# Tuning an antibody against a Csx3 family protein

The target was a bacterial CRISPR-associated protein of the Csx3 family, or possibly one domain of it: MSEIVIDMRQIYEGDQAKIKDIPDYIKKALELAGEGNEIILTGQGPIWLYLKIAHALHGKAVKLIYRSPVTGDIVIFDHSPY

The starting binder was an antibody Fv, made of heavy-chain and light-chain variable domains: VH: EVQLVQSGAEVKKPGSSVKVSCKASGGSFSQSGFSWVRQAPGQGLEWMGVIYPINGYENYAQKFQGRVTITADESTSTAYMELSSLRSEDTAVYYCARQEANGTGLEMKYWGQGTLVTVSS VL: NFMLTQPHSVSESPGKTVTISCTRSSGAISLYSVQWYQQRPGSAPTTVIYENKKRYSGVPDRFSGSIDSSSNSASLTISGLKTEDEADYYCQSFDYTIMRYVFGGGTKLTVL

Folding the sequences together gives this model.
Amino acid sequence: MSEIVIDMRQIYEGDQAKIKDIPDYIKKALELAGEGNEIILTGQGPIWLYLKIAHALHGKAVKLIYRSPVTGDIVIFDHSPY
Amino acid sequence: EVQLVQSGAEVKKPGSSVKVSCKASGGSFSQSGFSWVRQAPGQGLEWMGVIYPINGYENYAQKFQGRVTITADESTSTAYMELSSLRSEDTAVYYCARQEANGTGLEMKYWGQGTLVTVSS
Amino acid sequence: NFMLTQPHSVSESPGKTVTISCTRSSGAISLYSVQWYQQRPGSAPTTVIYENKKRYSGVPDRFSGSIDSSSNSASLTISGLKTEDEADYYCQSFDYTIMRYVFGGGTKLTVL
């Protein structure tokens, strides 16, 4: 189990994320996340992209954290055995 | 109209503490972020830390961890920065800076006039 | 983490155009917002550019921001230079890895 940081800007290119590209974004997020890891989602990106990626990772990540300049680290879910 | 008005200049001895105030007007105080940025004479801008009063989030630059405390008083719409164990290298102008309510938290939009803190024996 | 490097000084004549660079040491600059601040002598900074190229109300449109991926740099361009533009200019970005606001070293613009 590793701690993996996924920055939204690793997911999409250009000035704006595009809704039509969601399947590609999810595929890339899953590849970066692997399975059974602690994932930190961070970086500049739209709310809908964060939501789509978080949903896709629910059955893959052991723990998911949102990291923001405004809030710091917020645990989204924690499926660790404790 | 958003304004940030800081307390007046201070002269301090090494080893003492200073607490600078930043009174905000306009907008939502509690939902805004308040950063403190200092500038030593002839030097550039150096970020010290931020507070977001609504959620109580505080974040400090590692250089100042343990010496700086940033607080906010919602009843007076005032942010504070306290720096302890002062040294001559802490002589600088201290700025408060306001970040947009419900924004990205990435930029300082409004700046206070600055407070000169001089540390000398 | 990363550093933002700016030239120490630039100068140009009134009416001309100047460009101030801001080079990021690691990670792609195009992926993260860059802000620009103006600080006139004896004054507090003011924000002139946010999100790479956006201006706040009241900032003249002769101030523009851009990103060059090939040099991994941001630029502040000031056209139609006026003597009132003589100031220090700082770029800034946020480091999501260490959760820090990173300023460039600043560039002194002299209008001769």
């Amino acid at each position: 189990m590793s701690e993996i940081v996924i920055d939204m800007r690793q997911i999409y290119e250009g000035d704006q994320a595009k809704i039509k590209d969601i399947p590609d974004y999810i595929k890339k997020a899953l590849e970066l996340a692997g399975e059974g890891n602690e994932i930190i989602l961070t970086g500049q990106g739209p709310i809908w992209l964060y939501l789509k990626i978080a949903h896709a990772l629910h059955g893959k990540a052991v723990k998911l954290i949102y990291r923001s300049p405004v809030t710091g680290d917020i645990v989204i879910f924690d499926h660790s055995p404790y | 109209e958003v304004q940030l008005v800081q307390s007046g200049a201070e002269v301090k001895k090494p080893g003492s503490s200073v607490k600078v105030s930043c009174k905000a007007s306009g907008g939502s105080f509690s939902q805004s972020g308040f950063s403190w940025v200092r500038q030593a004479p002839g030097q550039g801008l150096e970020w010290m830390g931020v507070i977001y009063p609504i959620n109580g989030y505080e974040n400090y630059a590692q250089k100042f961890q343990g010496r700086v405390t940033i607080t906010a008083d919602e009843s007076t719409s005032t942010a504070y920065m306290e720096l302890s164990s002062l040294r001559s290298e802490d002589t600088a102008v201290y700025y408060c800076a306001r970040q947009e309510a419900n924004g990205t938290g990435l930029e300082m939009k409004y700046w206070g006039q600055g407070t000169l803190v001089t540390v000398s024996s | 983490n990363f550093m933002l490097t700016q030239p120490h000084s630039v100068s140009e004549s009134p009416g001309k155009t100047v460009t101030i660079s801001c080079t990021r040491s690691s990670g792609a600059i195009s992926l993260y917002s860059v802000q620009w601040y103006q600080q006139r002598p004896g004054s507090a900074p003011t924000t002139v550019i946010y999100e790479n190229k956006k201006r706040y109300s009241g900032v003249p449109d002769r101030f523009s921001g851009s990103i060059d991926s090939s040099s991994n740099s941001a630029s502040l361009t000031i056209s139609g230079l006026k003597t009132e533009d003589e100031a220090d200019y700082y770029c800034q970005s946020f480091d999501y890895t260490i959760m820090r606001y990173v300023f460039g070293g600043g560039t002194k613009l002299t209008v001769l």

Numbering runs sequentially along each chain. The site comprised three patches on the target: Asp7 and Arg9, Thr42 to Gln44, and Arg67 to Gly72, where Pro69 and Val70 form a loop between strands. The antibody's CDR-L1 loop faced target Asp7, Arg9 and Gln44, while CDR-L3 bridged the second and third patches. CDR-H2 covered target Val70 to Gly72, and CDR-H3 reached target Gln44.

Every gain, loss and tie below, like every structure, was computed rather than measured. Each mutant was built on the best design so far, called the incumbent.

1. With the starting design as the baseline, light-chain Leu31Asp/Ser33Asp left predicted affinity about the same. In CDR-L1, Asp31 formed a salt bridge with target Arg9 but lost the backbone hydrogen bond to it, and Asp33 kept only its backbone hydrogen bond to target Gln44. The new charge pair may simply have offset those losses. The starting design remained the incumbent.

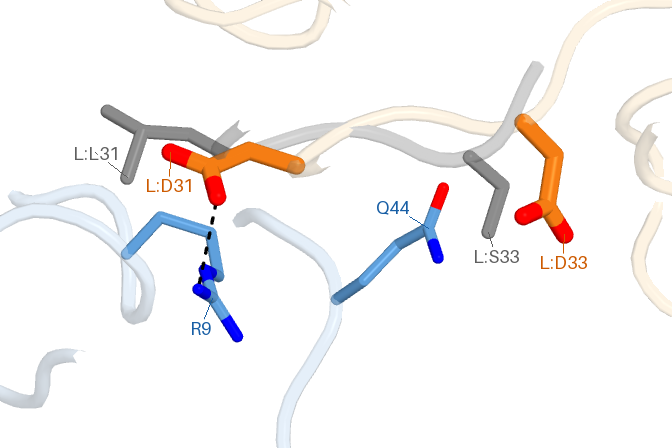
Light-chain Leu31Asp/Ser33Asp beside target Arg9 and Gln44, with old side chains gray, new ones orange and target residues blue. Dashes in these pictures mark polar contacts in a single prediction; the description keeps to bonds found in a majority of the models.

2. The light-chain Tyr32Asn mutant, set against the incumbent, was a stronger predicted binder. The tyrosine had rested against target Asp7 and hydrogen-bonded to it, whereas asparagine only grazed target Gln44. Elsewhere, light-chain Ser30 gained a backbone hydrogen bond to target Arg9, and heavy-chain Tyr52 reached target Pro69. Removing the bulky ring perhaps let the loops settle better. Asn32 was carried forward.

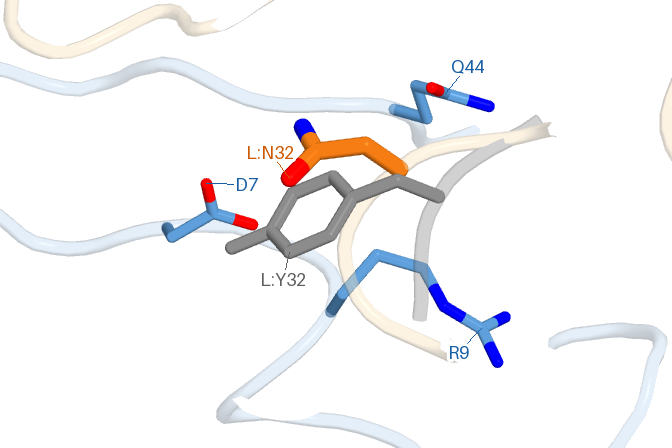
Light-chain Tyr32Asn with target Asp7, Arg9 and Gln44.

3. Next to the incumbent, the light-chain Leu31Ile/Thr97Ser mutant was predicted to bind better. Isoleucine lay against target Arg9 as leucine had, and the smaller serine in CDR-L3 gave up a marginal contact with target Arg67. These contacts do not explain the gain. Both substitutions were kept.

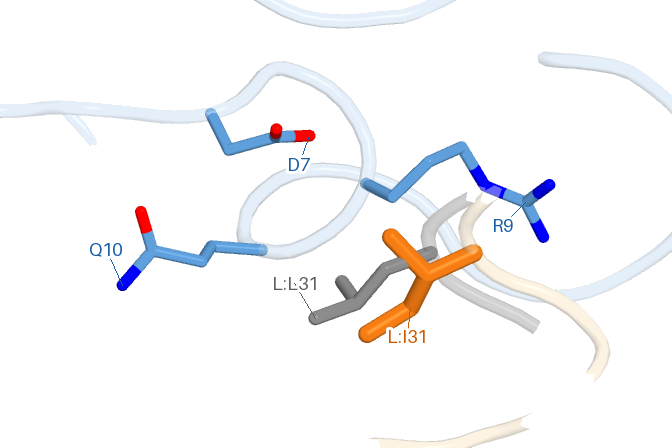
Light-chain Leu31Ile with target Asp7, Arg9 and Gln10.

4. Heavy-chain Tyr52Phe/Gly105Lys, compared with the incumbent, produced looser modelled binding. Phe52 in CDR-H2 still covered target Pro69 and Val70. In CDR-H3, Gly105 had skimmed the same pair, but lysine found no lasting partner. A long, charged side chain may suit this nonpolar spot poorly, though the missing hydroxyl could also matter. A new salt bridge from light-chain Lys53 to target Asp15 did not rescue the mutant.

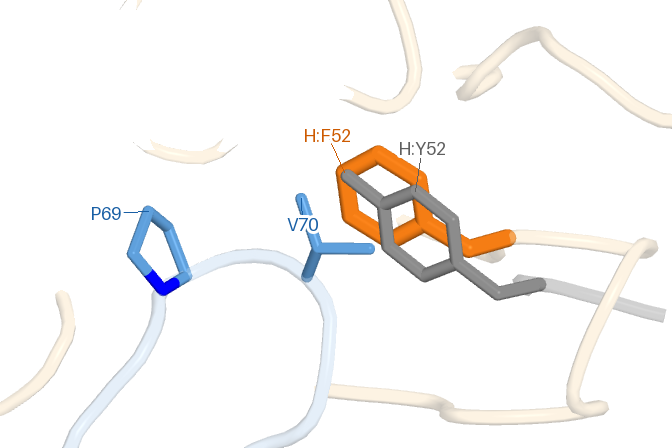
Heavy-chain Tyr52Phe with target Pro69 and Val70.

5. Relative to the incumbent, heavy-chain Asn55Leu/light-chain Tyr96Asn sharply lowered predicted affinity. Asn55 had hydrogen-bonded to the backbone of target Val70, and Tyr96 in CDR-L3 had stretched across target Thr42, Gly43, Gln44 and Pro69. The mutant could not be placed reliably on the target, so its contacts are unknown. Losing a polar anchor and a broad ring together is a plausible cause.

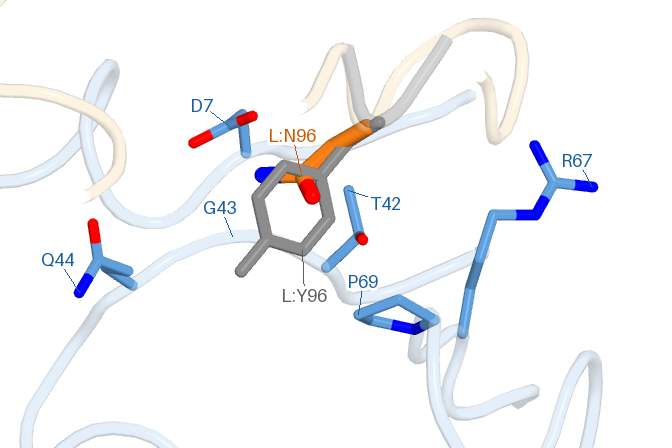
Light-chain Tyr96Asn with target Thr42, Gly43, Gln44, Pro69 and nearby residues.

6. The light-chain Ser30Tyr/Phe94Trp mutant was a far weaker predicted binder than the incumbent. Position 30 lost its backbone hydrogen bond to target Arg9, while the larger ring at 94 stayed on target Pro69. Target Gln44 lost its backbone hydrogen bond with light-chain Ser33 and its packing with light-chain Tyr96, suggesting that the added bulk displaced neighboring residues.

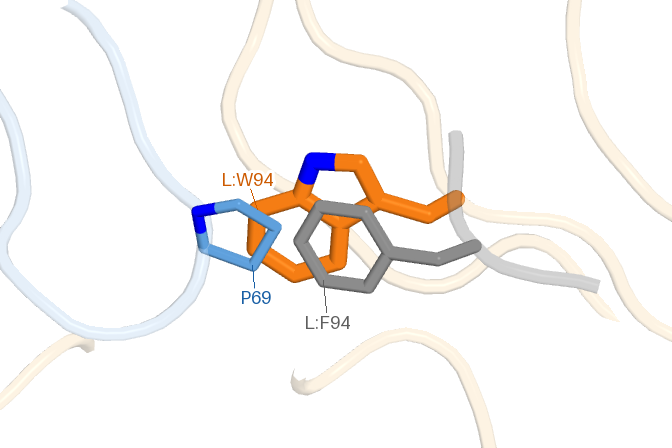
Light-chain Phe94Trp with target Pro69.

7. Next to the incumbent, the light-chain Ile31Pro/Tyr96Phe mutant was predicted to bind far worse. Pro31 still touched target Arg9, and Phe96 retained target Thr42, Gly43 and Pro69. However, target Gln44 lost both the ring's contact and a hydrogen bond from light-chain Ser33. Proline restricts the backbone and may have distorted CDR-L1.

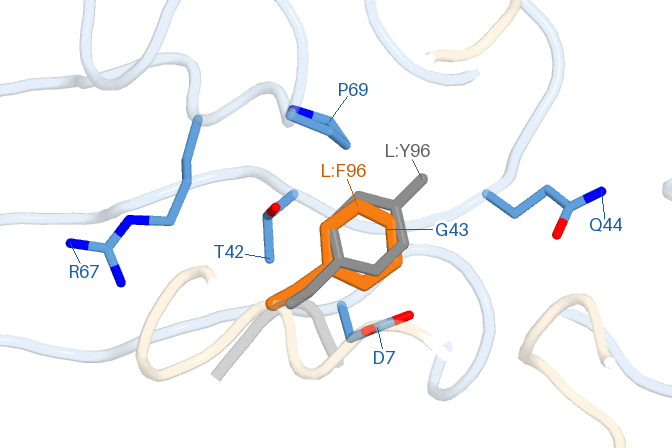
Light-chain Tyr96Phe with target Thr42, Gly43, Gln44, Pro69 and nearby residues.

8. Heavy-chain Gly103Val/Leu106Ser produced much looser computed binding than the incumbent. The faint contact at position 103 moved from target Val70 to Tyr66, and position 106 moved from target Gln44 to Pro69. Heavy-chain Tyr52 and light-chain Ile31 and Tyr96 each lost packing too, so reshaping CDR-H3 seems to have disturbed the wider interface.

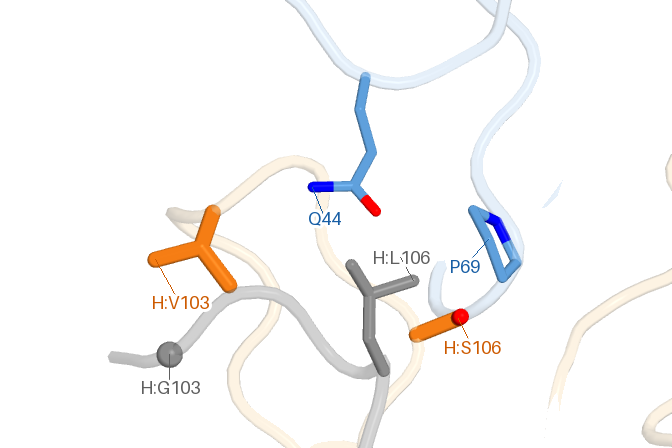
Heavy-chain Gly103Val/Leu106Ser with target Gln44 and Pro69.

9. With the incumbent as the baseline, light-chain Ile31Trp/Tyr96Phe raised predicted affinity. Tryptophan took over the contact with target Arg9, and Phe96 covered everything the tyrosine had. New hydrogen bonds joined light-chain Asn32 to target Gln44 and heavy-chain Tyr52 to the backbone of target Pro69. This mutant differed from mutant 7 only at position 31, so tryptophan was much preferred to proline there, perhaps because its broad ring suits arginine without constraining the backbone. Whether Phe96 itself helped is unresolved. Both substitutions were carried forward.

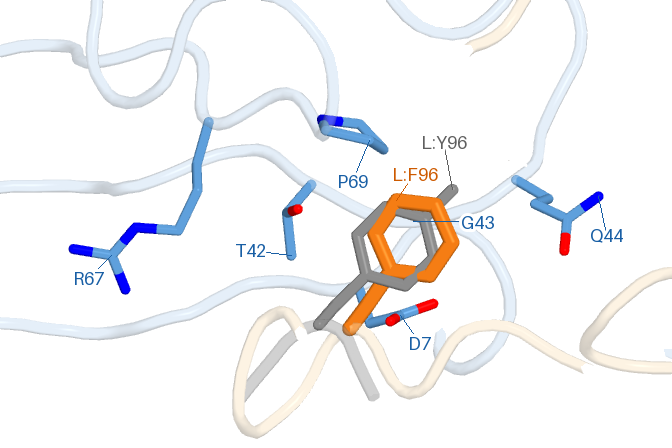
Light-chain Tyr96Phe among target Asp7, Thr42, Gly43, Gln44, Arg67 and Pro69.

10. The heavy-chain Gly105Ile/light-chain Phe96Leu mutant, set against the new incumbent, was a much weaker predicted binder. Ile105 lost glycine's light touch on the target. Leu96 kept target Thr42 and Pro69 and added a backbone hydrogen bond to target Arg67, but no longer reached target Gly43 or Gln44. That glutamine also lost heavy-chain Leu106 and its hydrogen bond to light-chain Asn32. Leucine may be a poor stand-in for a flat ring here.

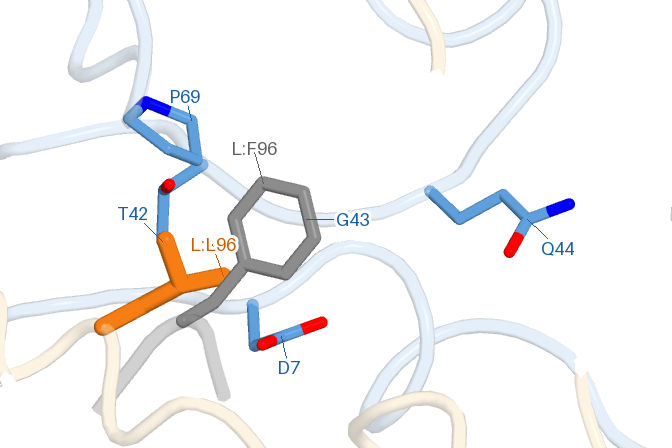
Light-chain Phe96Leu with target Asp7, Thr42, Gly43, Gln44 and Pro69.

11. Next to the incumbent, the heavy-chain Tyr52Arg/light-chain Phe96Ser mutant was predicted to bind far worse. Arg52 hydrogen-bonded to the target backbone at Pro69 and Val70 but stopped packing against the proline. Ser96 reached only target Thr42, and light-chain Asn32 and Ser33 each lost a hydrogen bond to target Gln44. The added polar contact apparently could not replace the aromatic surfaces.

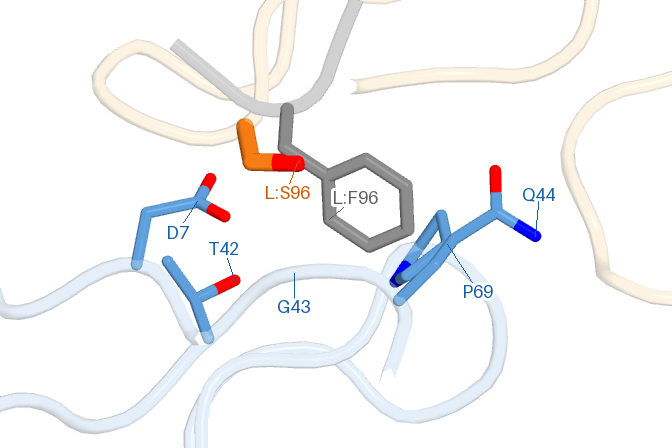
Light-chain Phe96Ser with target Asp7, Thr42, Gly43, Gln44 and Pro69.

12. Heavy-chain Asn55Tyr/Gly105Asp, compared with the incumbent, produced looser modelled binding. Tyr55 traded the hydrogen bond to the target's Val70 backbone for packing against Val70 and Thr71, while Asp105 made no stable contact. Heavy-chain Tyr52 also let go of target Pro69. The new packing was probably worth less than the interactions lost.

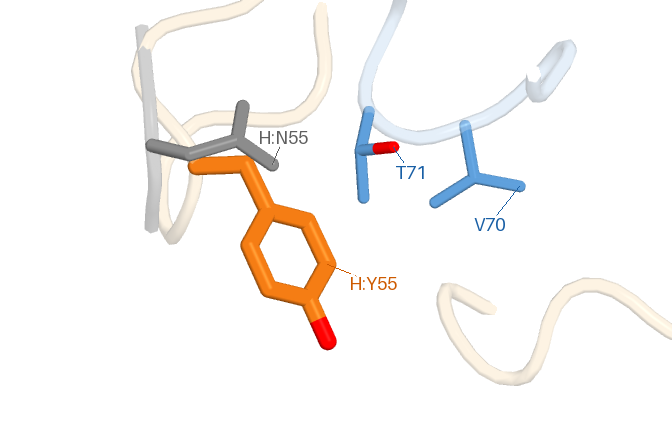
Heavy-chain Asn55Tyr with target Val70 and Thr71.

13. Relative to the incumbent, light-chain Asn32Thr lowered predicted affinity. The hydrogen bond to target Gln44 dwindled to a glancing contact, and heavy-chain Tyr52 lost its hold on target Pro69. As the only substitution, it accounts for the decline. Threonine is polar too, but its shorter, branched side chain probably could not match the amide's reach.

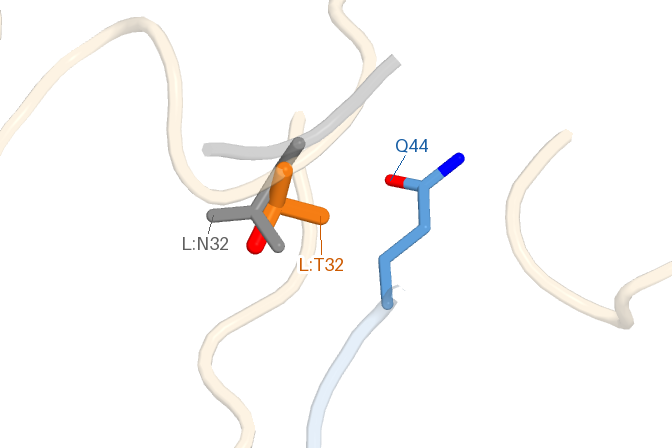
Light-chain Asn32Thr with target Gln44.

14. The heavy-chain Thr104Leu/light-chain Phe94Val mutant was a far weaker predicted binder than the incumbent. Position 104 only brushed target Pro69 and Val70, before and after. Val94 scarcely reached the proline on which phenylalanine had rested, and heavy-chain Tyr52 lost it as well. Uncovering target Pro69 is a likely explanation, although neither substitution was tested alone.

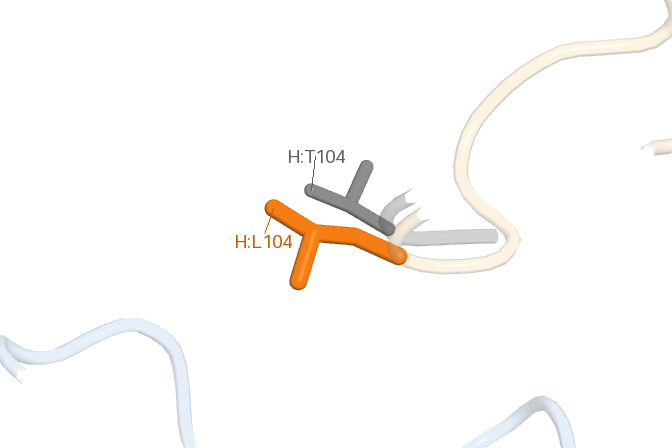
Heavy-chain Thr104Leu, with no target residue near enough to draw.

15. Next to the incumbent, the light-chain Trp31Asp/Met99Gln mutant was predicted to bind much worse. Asp31 again formed a salt bridge with target Arg9, while Gln99 in CDR-L3 kept methionine's contact with target Arg67 but lost Ser68. CDR-H2 contacts shifted too, and heavy-chain Asn55 lost its hydrogen bond. As in mutant 1, a new charge pair came with no overall gain.

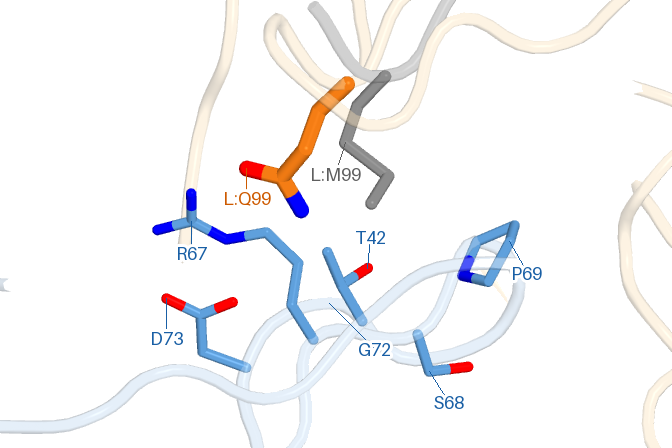
Light-chain Met99Gln with target Arg67, Ser68, Pro69 and nearby residues.

16. Heavy-chain Tyr57Arg/Leu106Val produced looser computed binding than the incumbent. Tyr57 in CDR-H2 had lain along target Val70, Thr71 and Gly72, but arginine found no steady contact. Val106 stayed on target Gln44. Heavy-chain Tyr52 took up some of the vacated surface, yet heavy-chain Asn55 and light-chain Asn32 lost their hydrogen bonds. The ring at 57 may help seat its loop.

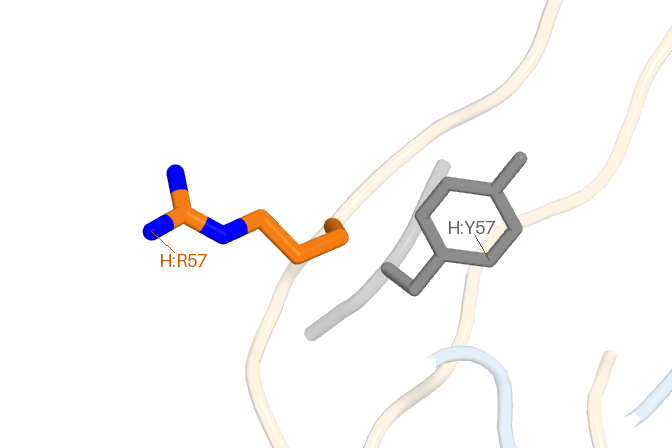
Heavy-chain Tyr57Arg, with the old binder laid onto the new pose and no target residue near enough to draw.

17. With the incumbent as the baseline, heavy-chain Asn55Leu/Gly105Tyr greatly lowered predicted affinity. Leu55 touched target Val70 but could not hydrogen-bond to its backbone as asparagine had. Tyr105 pressed against target Pro69 and Val70, which glycine had only skimmed, while heavy-chain Tyr52 lost its bond and packing to that proline. The added nonpolar contact seems to have come at the expense of more useful interactions.

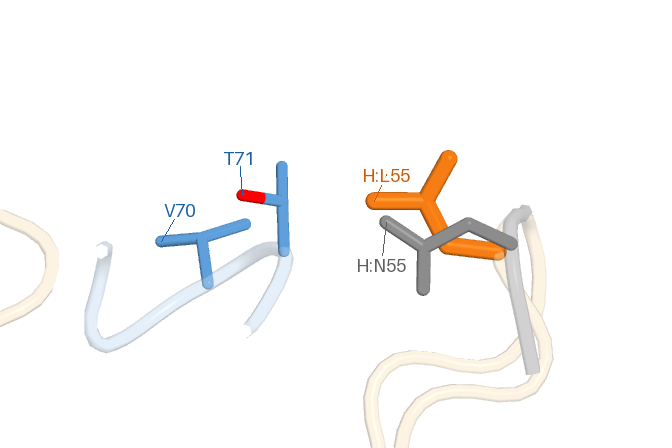
Heavy-chain Asn55Leu with target Val70 and Thr71.

The best design overall was mutant 9, which had a confidently modelled interface and was predicted to bind far better than the start. It carried light-chain Leu31Trp/Tyr32Asn/Tyr96Phe/Thr97Ser and an unchanged heavy chain.

Its sequence was: VH: EVQLVQSGAEVKKPGSSVKVSCKASGGSFSQSGFSWVRQAPGQGLEWMGVIYPINGYENYAQKFQGRVTITADESTSTAYMELSSLRSEDTAVYYCARQEANGTGLEMKYWGQGTLVTVSS VL: NFMLTQPHSVSESPGKTVTISCTRSSGAISWNSVQWYQQRPGSAPTTVIYENKKRYSGVPDRFSGSIDSSSNSASLTISGLKTEDEADYYCQSFDFSIMRYVFGGGTKLTVL

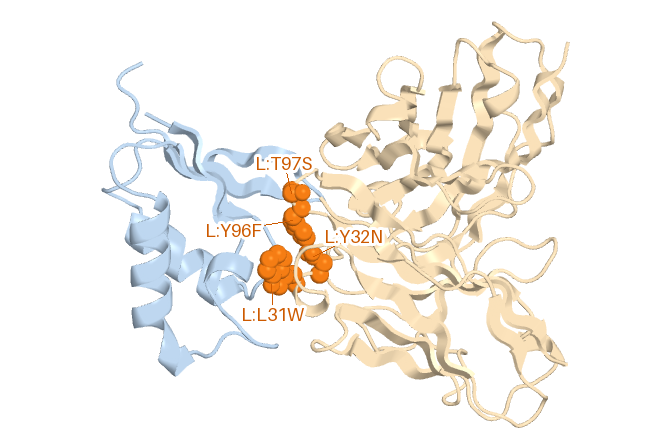
The final complex, with the target pale blue, the binder pale orange and side chains that differ from the start as orange spheres.

For this target, the predictions favor aromatic packing supported by small, neutral hydrogen-bonding residues. On the light chain, that means tryptophan at 31 against target Arg9, Asn32 and Ser33 bonded to target Gln44, Phe94 on target Pro69, a ring at 96 spanning target Thr42 to Gln44 and Pro69, and Met99 along target Arg67 and Ser68. On the heavy chain, they favor keeping Tyr52, Asn55 and Tyr57 around target Pro69 to Gly72, with Leu106 on target Gln44.

The cleanest evidence is for light-chain Asn32, which beat both tyrosine and threonine in single substitutions. Most other lessons rest on paired changes and are less certain. On the light chain, the predictions argue against proline at 31, resizing Phe94 or removing the ring at 96. On the heavy chain, they argue against replacing Gly105 or trading Asn55's hydrogen bond for bulk. They also give no support to chasing salt bridges, since no mutant that gained one improved on its incumbent.